Biochemist: The target is enterobactin synthase component D, from Enterobacteriaceae.

Target sequence: MQTTLTSLTFAGQLLWRVDFSPDTFTPADLLWLPHHAMLANAVARRQAEHLAGRIAAVAALRAAGAPFSPPGIGAHREPRWPVGFTGSITHTCHRAWAAVITTPGGIGIDVENLMDAQTARELAPGIIDTQERALLARTPLPFASALTLAFSAKESLFKALFPQVGDWFGFECAKVVALDDHQLTLRLVCPVGPFASGQCFTLHWRQEAQQILTLVNAPGSG

Starting minibinder sequence: SLREKLVKKLKRFLKVFQKIFSPDINIEEFLKKVEEKLEKAKSEEEMEKIYKKAVFFLLRNRRSF

The two are predicted to dock like this:
């Protein structure tokens, strides 16, 4: 598969980006992954996206001085990171991102294509409540863009907290309480693992063309 | 009934979800499993929780972690 690997810093965090051409993917490309057999039943596009994400993750691990074999797949479909490290992987159909940090703590990154207006109306009840809707409506963003951002933010938070929580928690557990041109604040409205109700997390975001990227760091619980 | 309303709501969500994300999940099989859970639910609170968990699962599994 044809790829281009680059790095950049966003909000003080080194990110690794893989731009890839899914049309150049062949099944033999998966043999680079020790866990390739787990992907045998996925469609080729999903295999390509997974491969690109793992290429970005290996670059991030290598840059961090970590063991840098491709991360496996955990029981909750999470990437498996070497002891002493954690990270986050995200992708669209042509681009993958990864970041790696040392433990304790967590990191979440998420990239989303902007929703169209009808999609945003249909998905909104599953992502935000009425108070959040009113907050997003007061921003200068089109509602579909604001909802995409809120969705991506909640995804990034889930990824950042998951290593310490170890289980699923829904979108309703975190509420958007502030949003400006660079940052979004999520507040927990229930206890989530070691994280308290009322605890706030500041996410960094940016839009590039028709994509939103979000990033959050979570503290260690001890 | 609430059960029928939630099934209709989930089918509408799945139609939009499938268009946007092109998931590698068997949508018909997933819907059948959720309908079975809703049928066994003992309260309206449990039905709402099943629906929210289904929406969350779909959104989380649109791509790998």

Structural biologist: Every structure and binding outcome here is a prediction from a modeled interface, not a measurement.

Biochemist: What do L59Y and R63K do to the binder? L59, in helix 3, rests on target F151 and F171. Loop residue R63 pairs with target E112, lies against H91 and hydrogen-bonds to the H91 and V111 backbone.

Structural biologist: Predicted affinity is essentially unchanged, so the starting design stays. The variant cannot be docked reliably, leaving its contacts unknown.

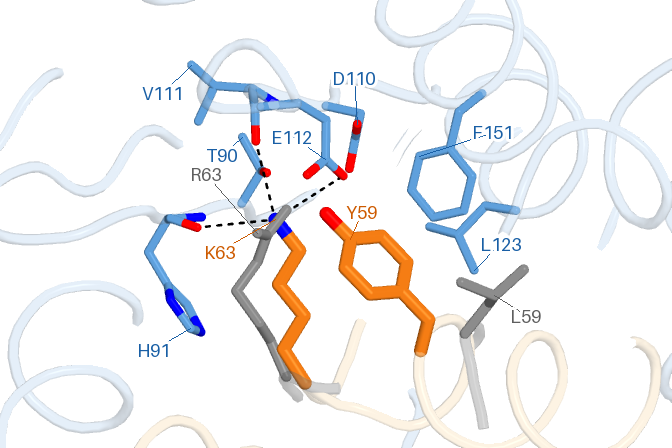
L59Y and R63K near target H91, E112 and F151, with old side chains gray, new ones orange and target residues blue. These views use one predicted model apiece and draw its polar contacts as dashes; the description keeps to bonds found in a majority of the models.

Biochemist: And F56K with F65R? F56, in helix 3, meets target F158, W168 and F171, while terminal F65 touches target R77, E78, F158 and F162.

Structural biologist: This variant is predicted to bind worse. Its placement is uncertain, but putting charges where rings met aromatic surfaces may be costly.

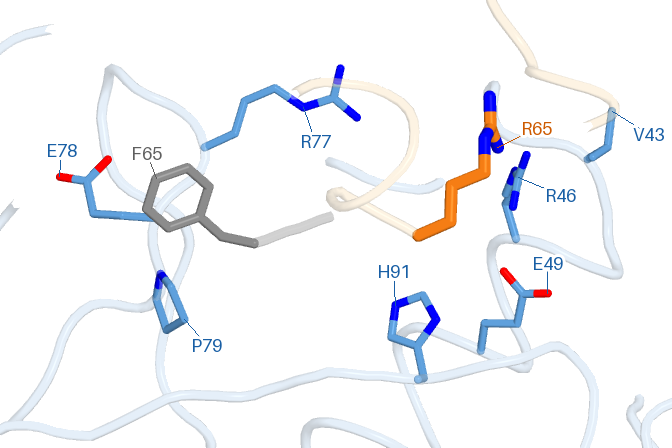
F65R overlaid on the earlier pose, near target R46, R77 and E78.

Biochemist: What about R60K and R63E? R60, ending helix 3, forms a salt bridge with target E155 and lies along F158 and W168. R63 has its bridge to target E112.

Structural biologist: The calculation disfavors the pair and yields no trustworthy pose. Lysine lacks arginine's flat, stackable tip, and glutamate reverses a charge; either could matter.

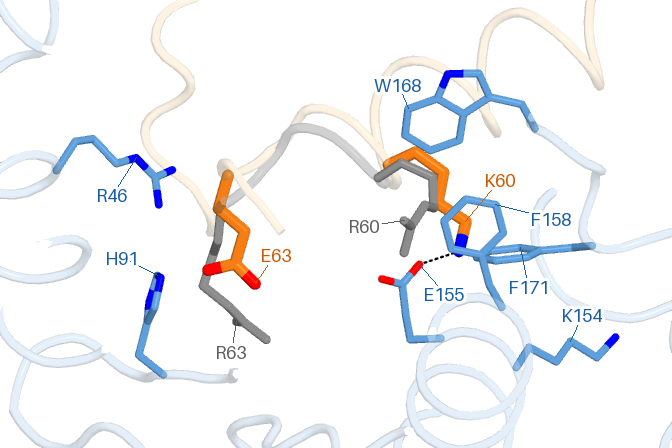
R60K and R63E with target H91, E155, F158 and W168.

Biochemist: Suppose L59F and R60Y replace the leucine on target F151 and F171 and the arginine paired with E155?

Structural biologist: The predicted effect is neutral, and neither is kept. F59 preserves the leucine's partners. Y60 gives up the salt bridge but covers target F158 and W168 and hydrogen-bonds to the H76 backbone, which may compensate.

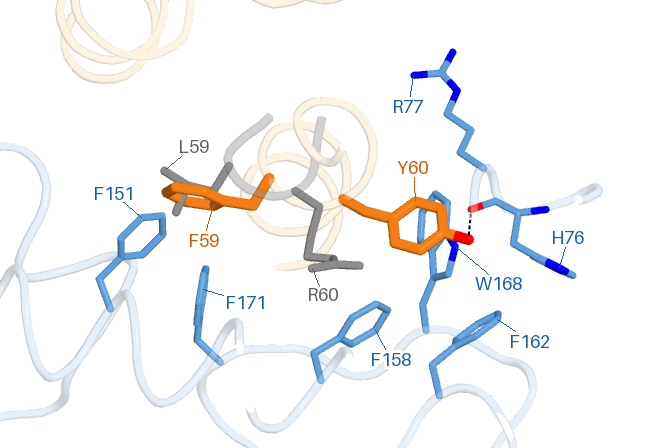
L59F and R60Y among target H76, F151, F158, W168 and F171.

Biochemist: How about K5E and F56S? K5, in helix 1, has no lasting target contact; F56 sits on the target's F158, W168 and F171 cluster.

Structural biologist: Predicted affinity increases, making this the current lead. S56 still touches target W168 and hydrogen-bonds to E172 and the F171 backbone. Binder F21 and V55 now reach target L123 and G126. A small polar residue may let the helices settle better, though E5, still without contacts, could contribute through charge.

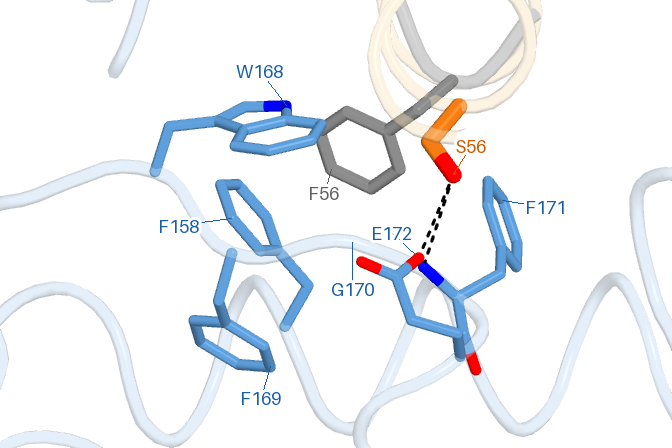
F56S beside target W168, F171 and E172.

Biochemist: What happens with D24E and R63E? In the current lead, loop residue D24 has no persistent partner, and R63 still engages target H91, V111 and E112.

Structural biologist: Predicted binding holds level, so the lead stands. E24 reaches target A42 and the V43 backbone, while E63 only grazes H91. R63's salt bridge looks dispensable, hinting that R60K caused the earlier loss, although the background and partner mutation differ.

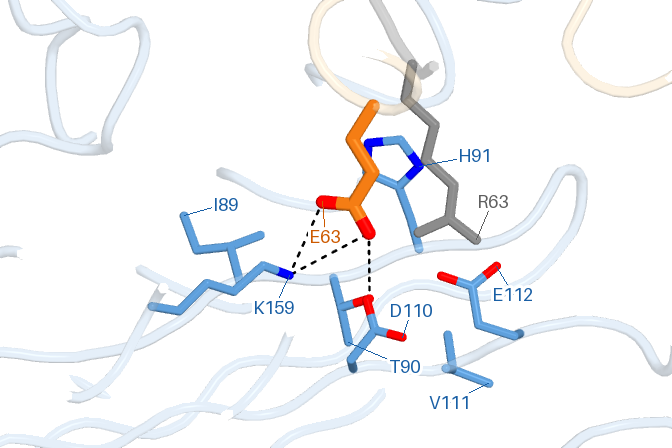
R63E near target H91, V111 and E112.

Biochemist: And L59A with F65M? L59 now contacts target G126, I127, F151 and F171, and F65 leans on target L39.

Structural biologist: The calculation has no real preference, and the lead is unchanged. A59 retains target F151 and F171, while M65 only skims its neighbors. Bulk seems optional at both positions.

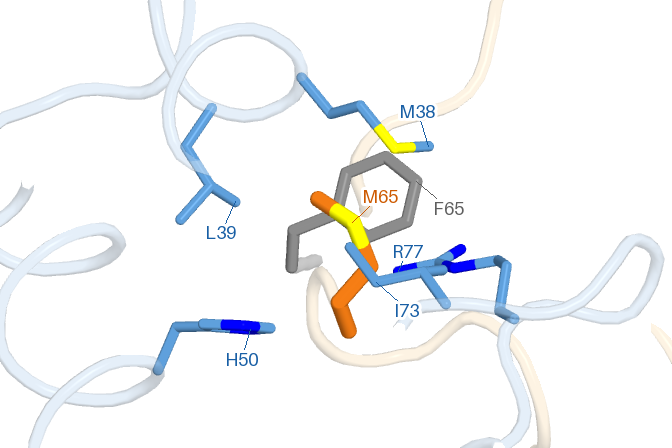
F65M near target L39, H50 and R77.

Biochemist: What of F21L and R62M? F21, ending helix 1, touches target L123 and bonds to R46 through its backbone. Loop residue R62 lies on target F151 and bridges to D110, E112 and E155.

Structural biologist: They are predicted to diminish binding. No dependable pose emerges, but methionine cannot balance that acidic cluster, a plausible cause. The smaller residue at 21 may share the blame.

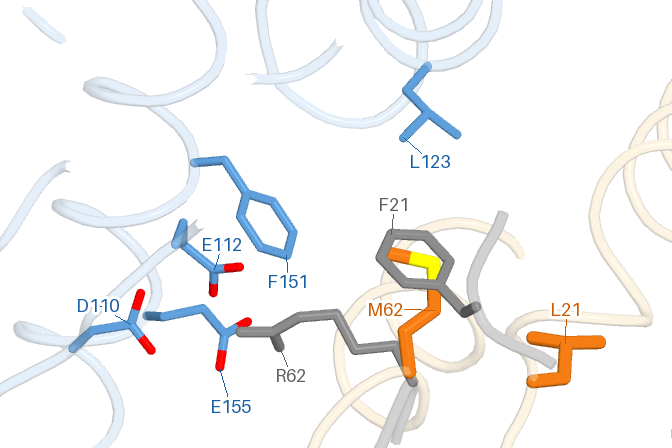
F21L and R62M with target D110, E112, L123, F151 and E155.

Biochemist: How do the loop mutations S22T and N61P fare? S22 brushes target R46, and N61 hydrogen-bonds to target R77.

Structural biologist: The predicted effect is negative. P61 moves against target E155 and F158, and T22 just reaches R45. The binder shifts, breaking the bridges from its R60 to target E155 and its R62 to target D110. Proline's rigid backbone may misdirect the flanking arginines.

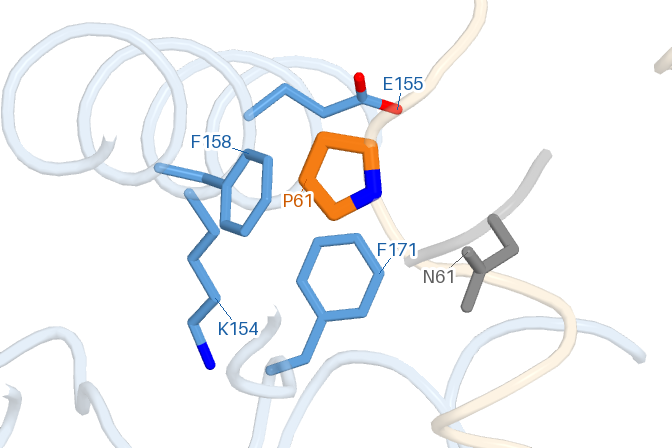
N61P near target E155 and F158, with the old binder overlaid on the new pose.

Biochemist: Take F13H and R60N. F13, in helix 1, sits against target L123. R60 pairs with target E155, lines F158, W168 and F171, and bonds to the F169 backbone.

Structural biologist: Predicted affinity decreases sharply. The geometry is unresolved, but asparagine is probably too short to replace those interactions, and histidine is a more polar partner for leucine.

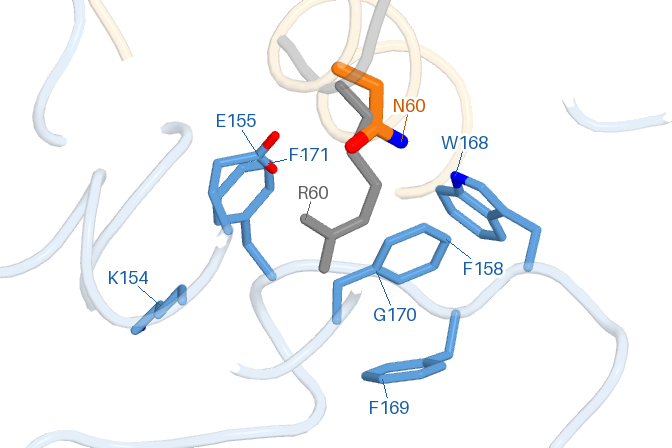
R60N overlaid on the earlier pose, near target E155, F158 and W168.

Biochemist: And R60Q with R63W, changing the arginines that bridge to target E155 and E112, respectively?

Structural biologist: This combination is predicted to bind worse, without a reliable structure. Glutamine offers neither arginine's charge nor tyrosine's ring, which may explain it, though tryptophan's effect cannot be separated.

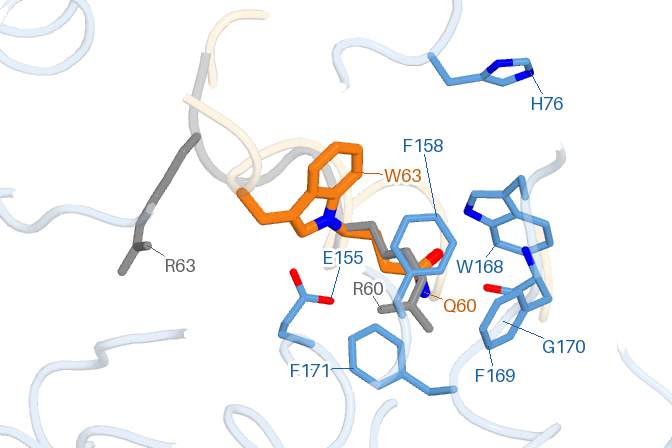
R60Q and R63W overlaid on the earlier pose, near target H76, E155 and W168.

Biochemist: What about V55M and S64N? V55, in helix 3, touches target G126; loop residue S64 grazes target R46 and R77.

Structural biologist: They are predicted to boost binding, and both enter the current lead. M55 spans target P125 and G126, while N64 makes only slight contact with R77. Binder D24 gains a bridge to target R46 as binder R63 loses its own to E112. Methionine's longer nonpolar reach may help, but neither mutation is tested alone.

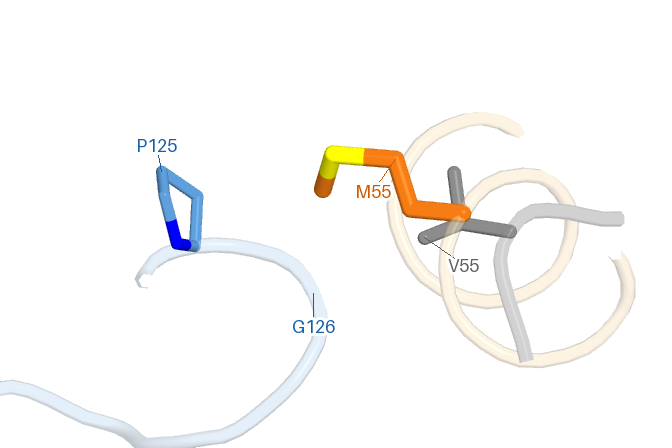
V55M against target P125 and G126.

Biochemist: Then F17W and K52A? F17, in helix 1, lightly touches target L123, and K52, in helix 3, skims target P125, I128 and D129.

Structural biologist: The calculation strongly disfavors them. W17 finds no stable partner, and A52 scarcely reaches target E172. Binder F21 and M55 lose target L123 and P125. Such modest original contacts hardly explain the drop; tryptophan might disturb the binder's own packing.

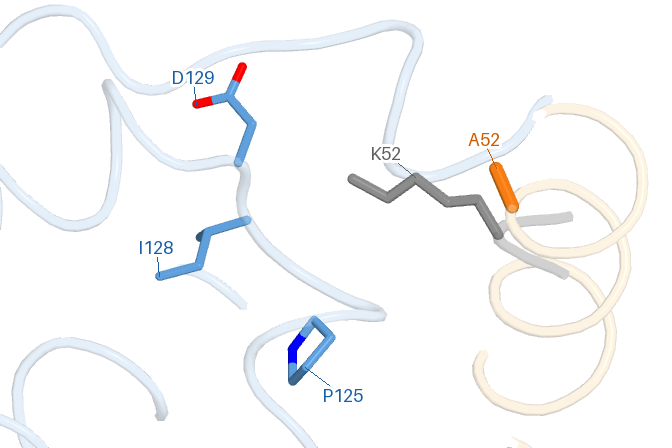
K52A near target P125, I128 and D129.

Biochemist: How about M55L and S56I? M55 covers target P125 and G126, and S56 hydrogen-bonds to target E172 and the F171 backbone.

Structural biologist: The variant is predicted to bind much worse. L55 keeps methionine's partners. I56 presses on target W168, G170 and F171 but has no hydroxyl to make those bonds. That is the likelier cause, consistent with serine's earlier showing against phenylalanine.

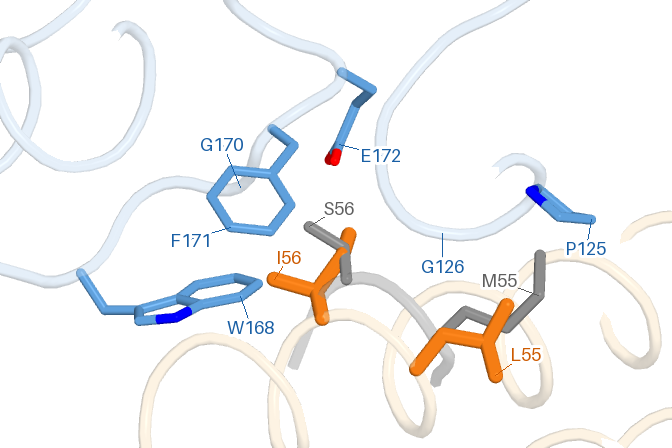
M55L and S56I with target P125, G126, W168, F171 and E172.

Biochemist: What do I20H and I27E give? I20, in helix 1, rests against target T119, while I27, in helix 2, has no regular target contact.

Structural biologist: Predicted affinity increases greatly, and this becomes the current lead. H20 keeps target T119, adds N113 and M115, and hydrogen-bonds to the N113 backbone. A ring that also makes a hydrogen bond seems to suit this partly polar edge. E27 stays clear of the target, though an indirect contribution is possible.

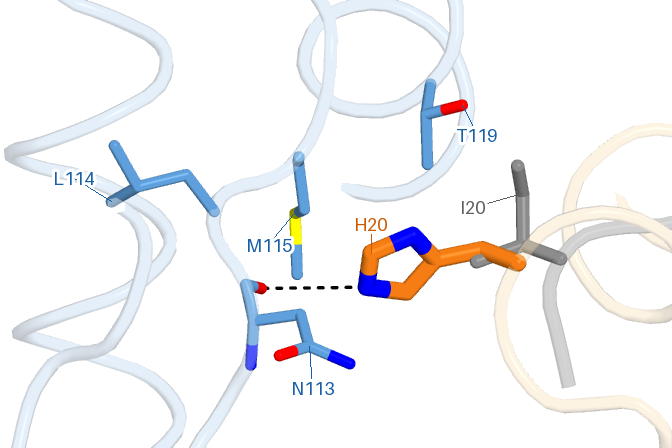
I20H beside target N113, M115 and T119.

Biochemist: And L59E with R63N? L59 nestles among target G126, I127, F151 and F171. R63 now lies against target R46, despite their like charges, and bonds to R77 through its backbone.

Structural biologist: The predicted effect is strongly negative. N63 moves to target H91, and E59, still on F171, comes close to E155. Leucine, alanine, phenylalanine and tyrosine all appear tolerated at 59, so an acid in a nonpolar site beside another acid is the probable problem.

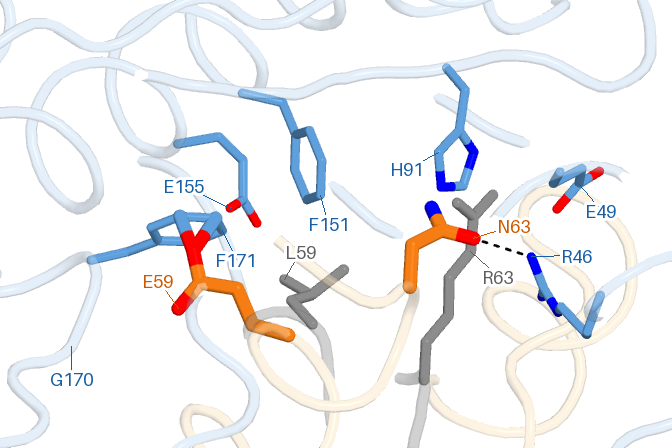
L59E and R63N near target R46, H91, F151, E155 and F171.

Biochemist: What about N61E and F65W? N61 brushes target R77 and W168, and F65 lies among target L39, A42, H50 and I73.

Structural biologist: Binding is predicted to stay about the same, so neither is adopted. E61 forms a bridge with target R77. W65 relocates toward target F158, K159 and F162 and bonds to the R77 backbone, while binder D24 loses its bridge to target R46. Gains and losses may cancel.

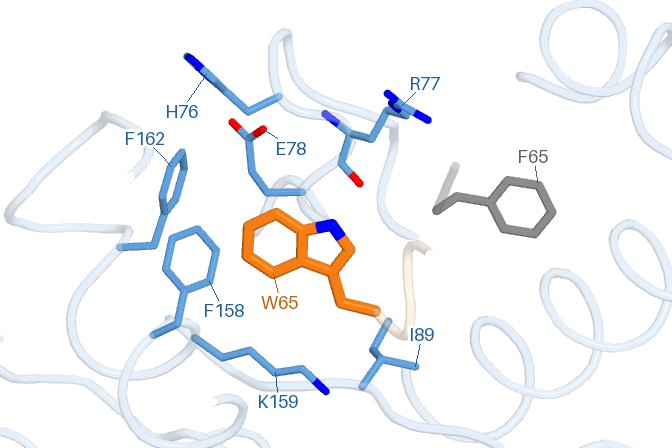
F65W near target R77, F158 and F162, with the old binder overlaid on the new pose.

Biochemist: Which design is best overall?

Structural biologist: The one carrying K5E, I20H, I27E, V55M, F56S and S64N. It is predicted to bind far better than the start, with a confidently modeled interface.

Final sequence: SLREELVKKLKRFLKVFQKHFSPDINEEEFLKKVEEKLEKAKSEEEMEKIYKKAMSFLLRNRRNF

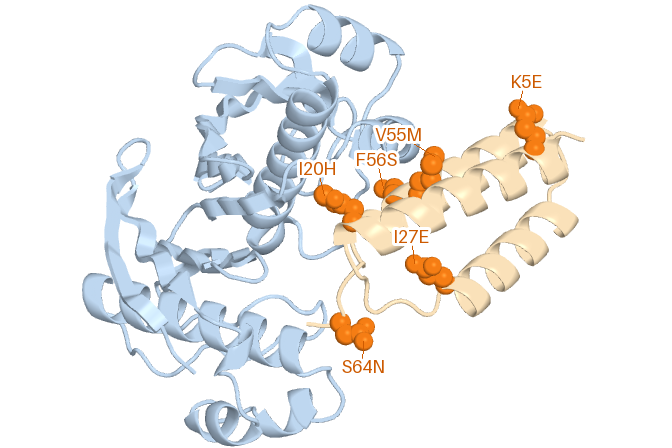
The final complex, with the target pale blue, the binder pale orange and side chains differing from the start as orange spheres.

Biochemist: So what does this target want from a binder?

Structural biologist: Since mutations come in pairs, individual preferences are inferred. On helix 1, the predictions favor nonpolar F13, V16 and F21 around target L123, R12 opposite target E122, and histidine at 20 reaching the target's N113 backbone. On helix 3, they favor methionine at 55 over target P125 and G126, a small hydrogen-bonding residue at 56, and an uncharged side chain at 59 against target F151 and F171.

Binder R60 and R62 complement the acidic patch around target E112 and E155, with tyrosine a possible alternative at 60. Positions 63 and 65 look more forgiving. The predictions argue against variants with an acid at 59, isoleucine or lysine at 56, lysine or an amide at 60, proline at 61 or methionine at 62, and against pairing F17W with K52A.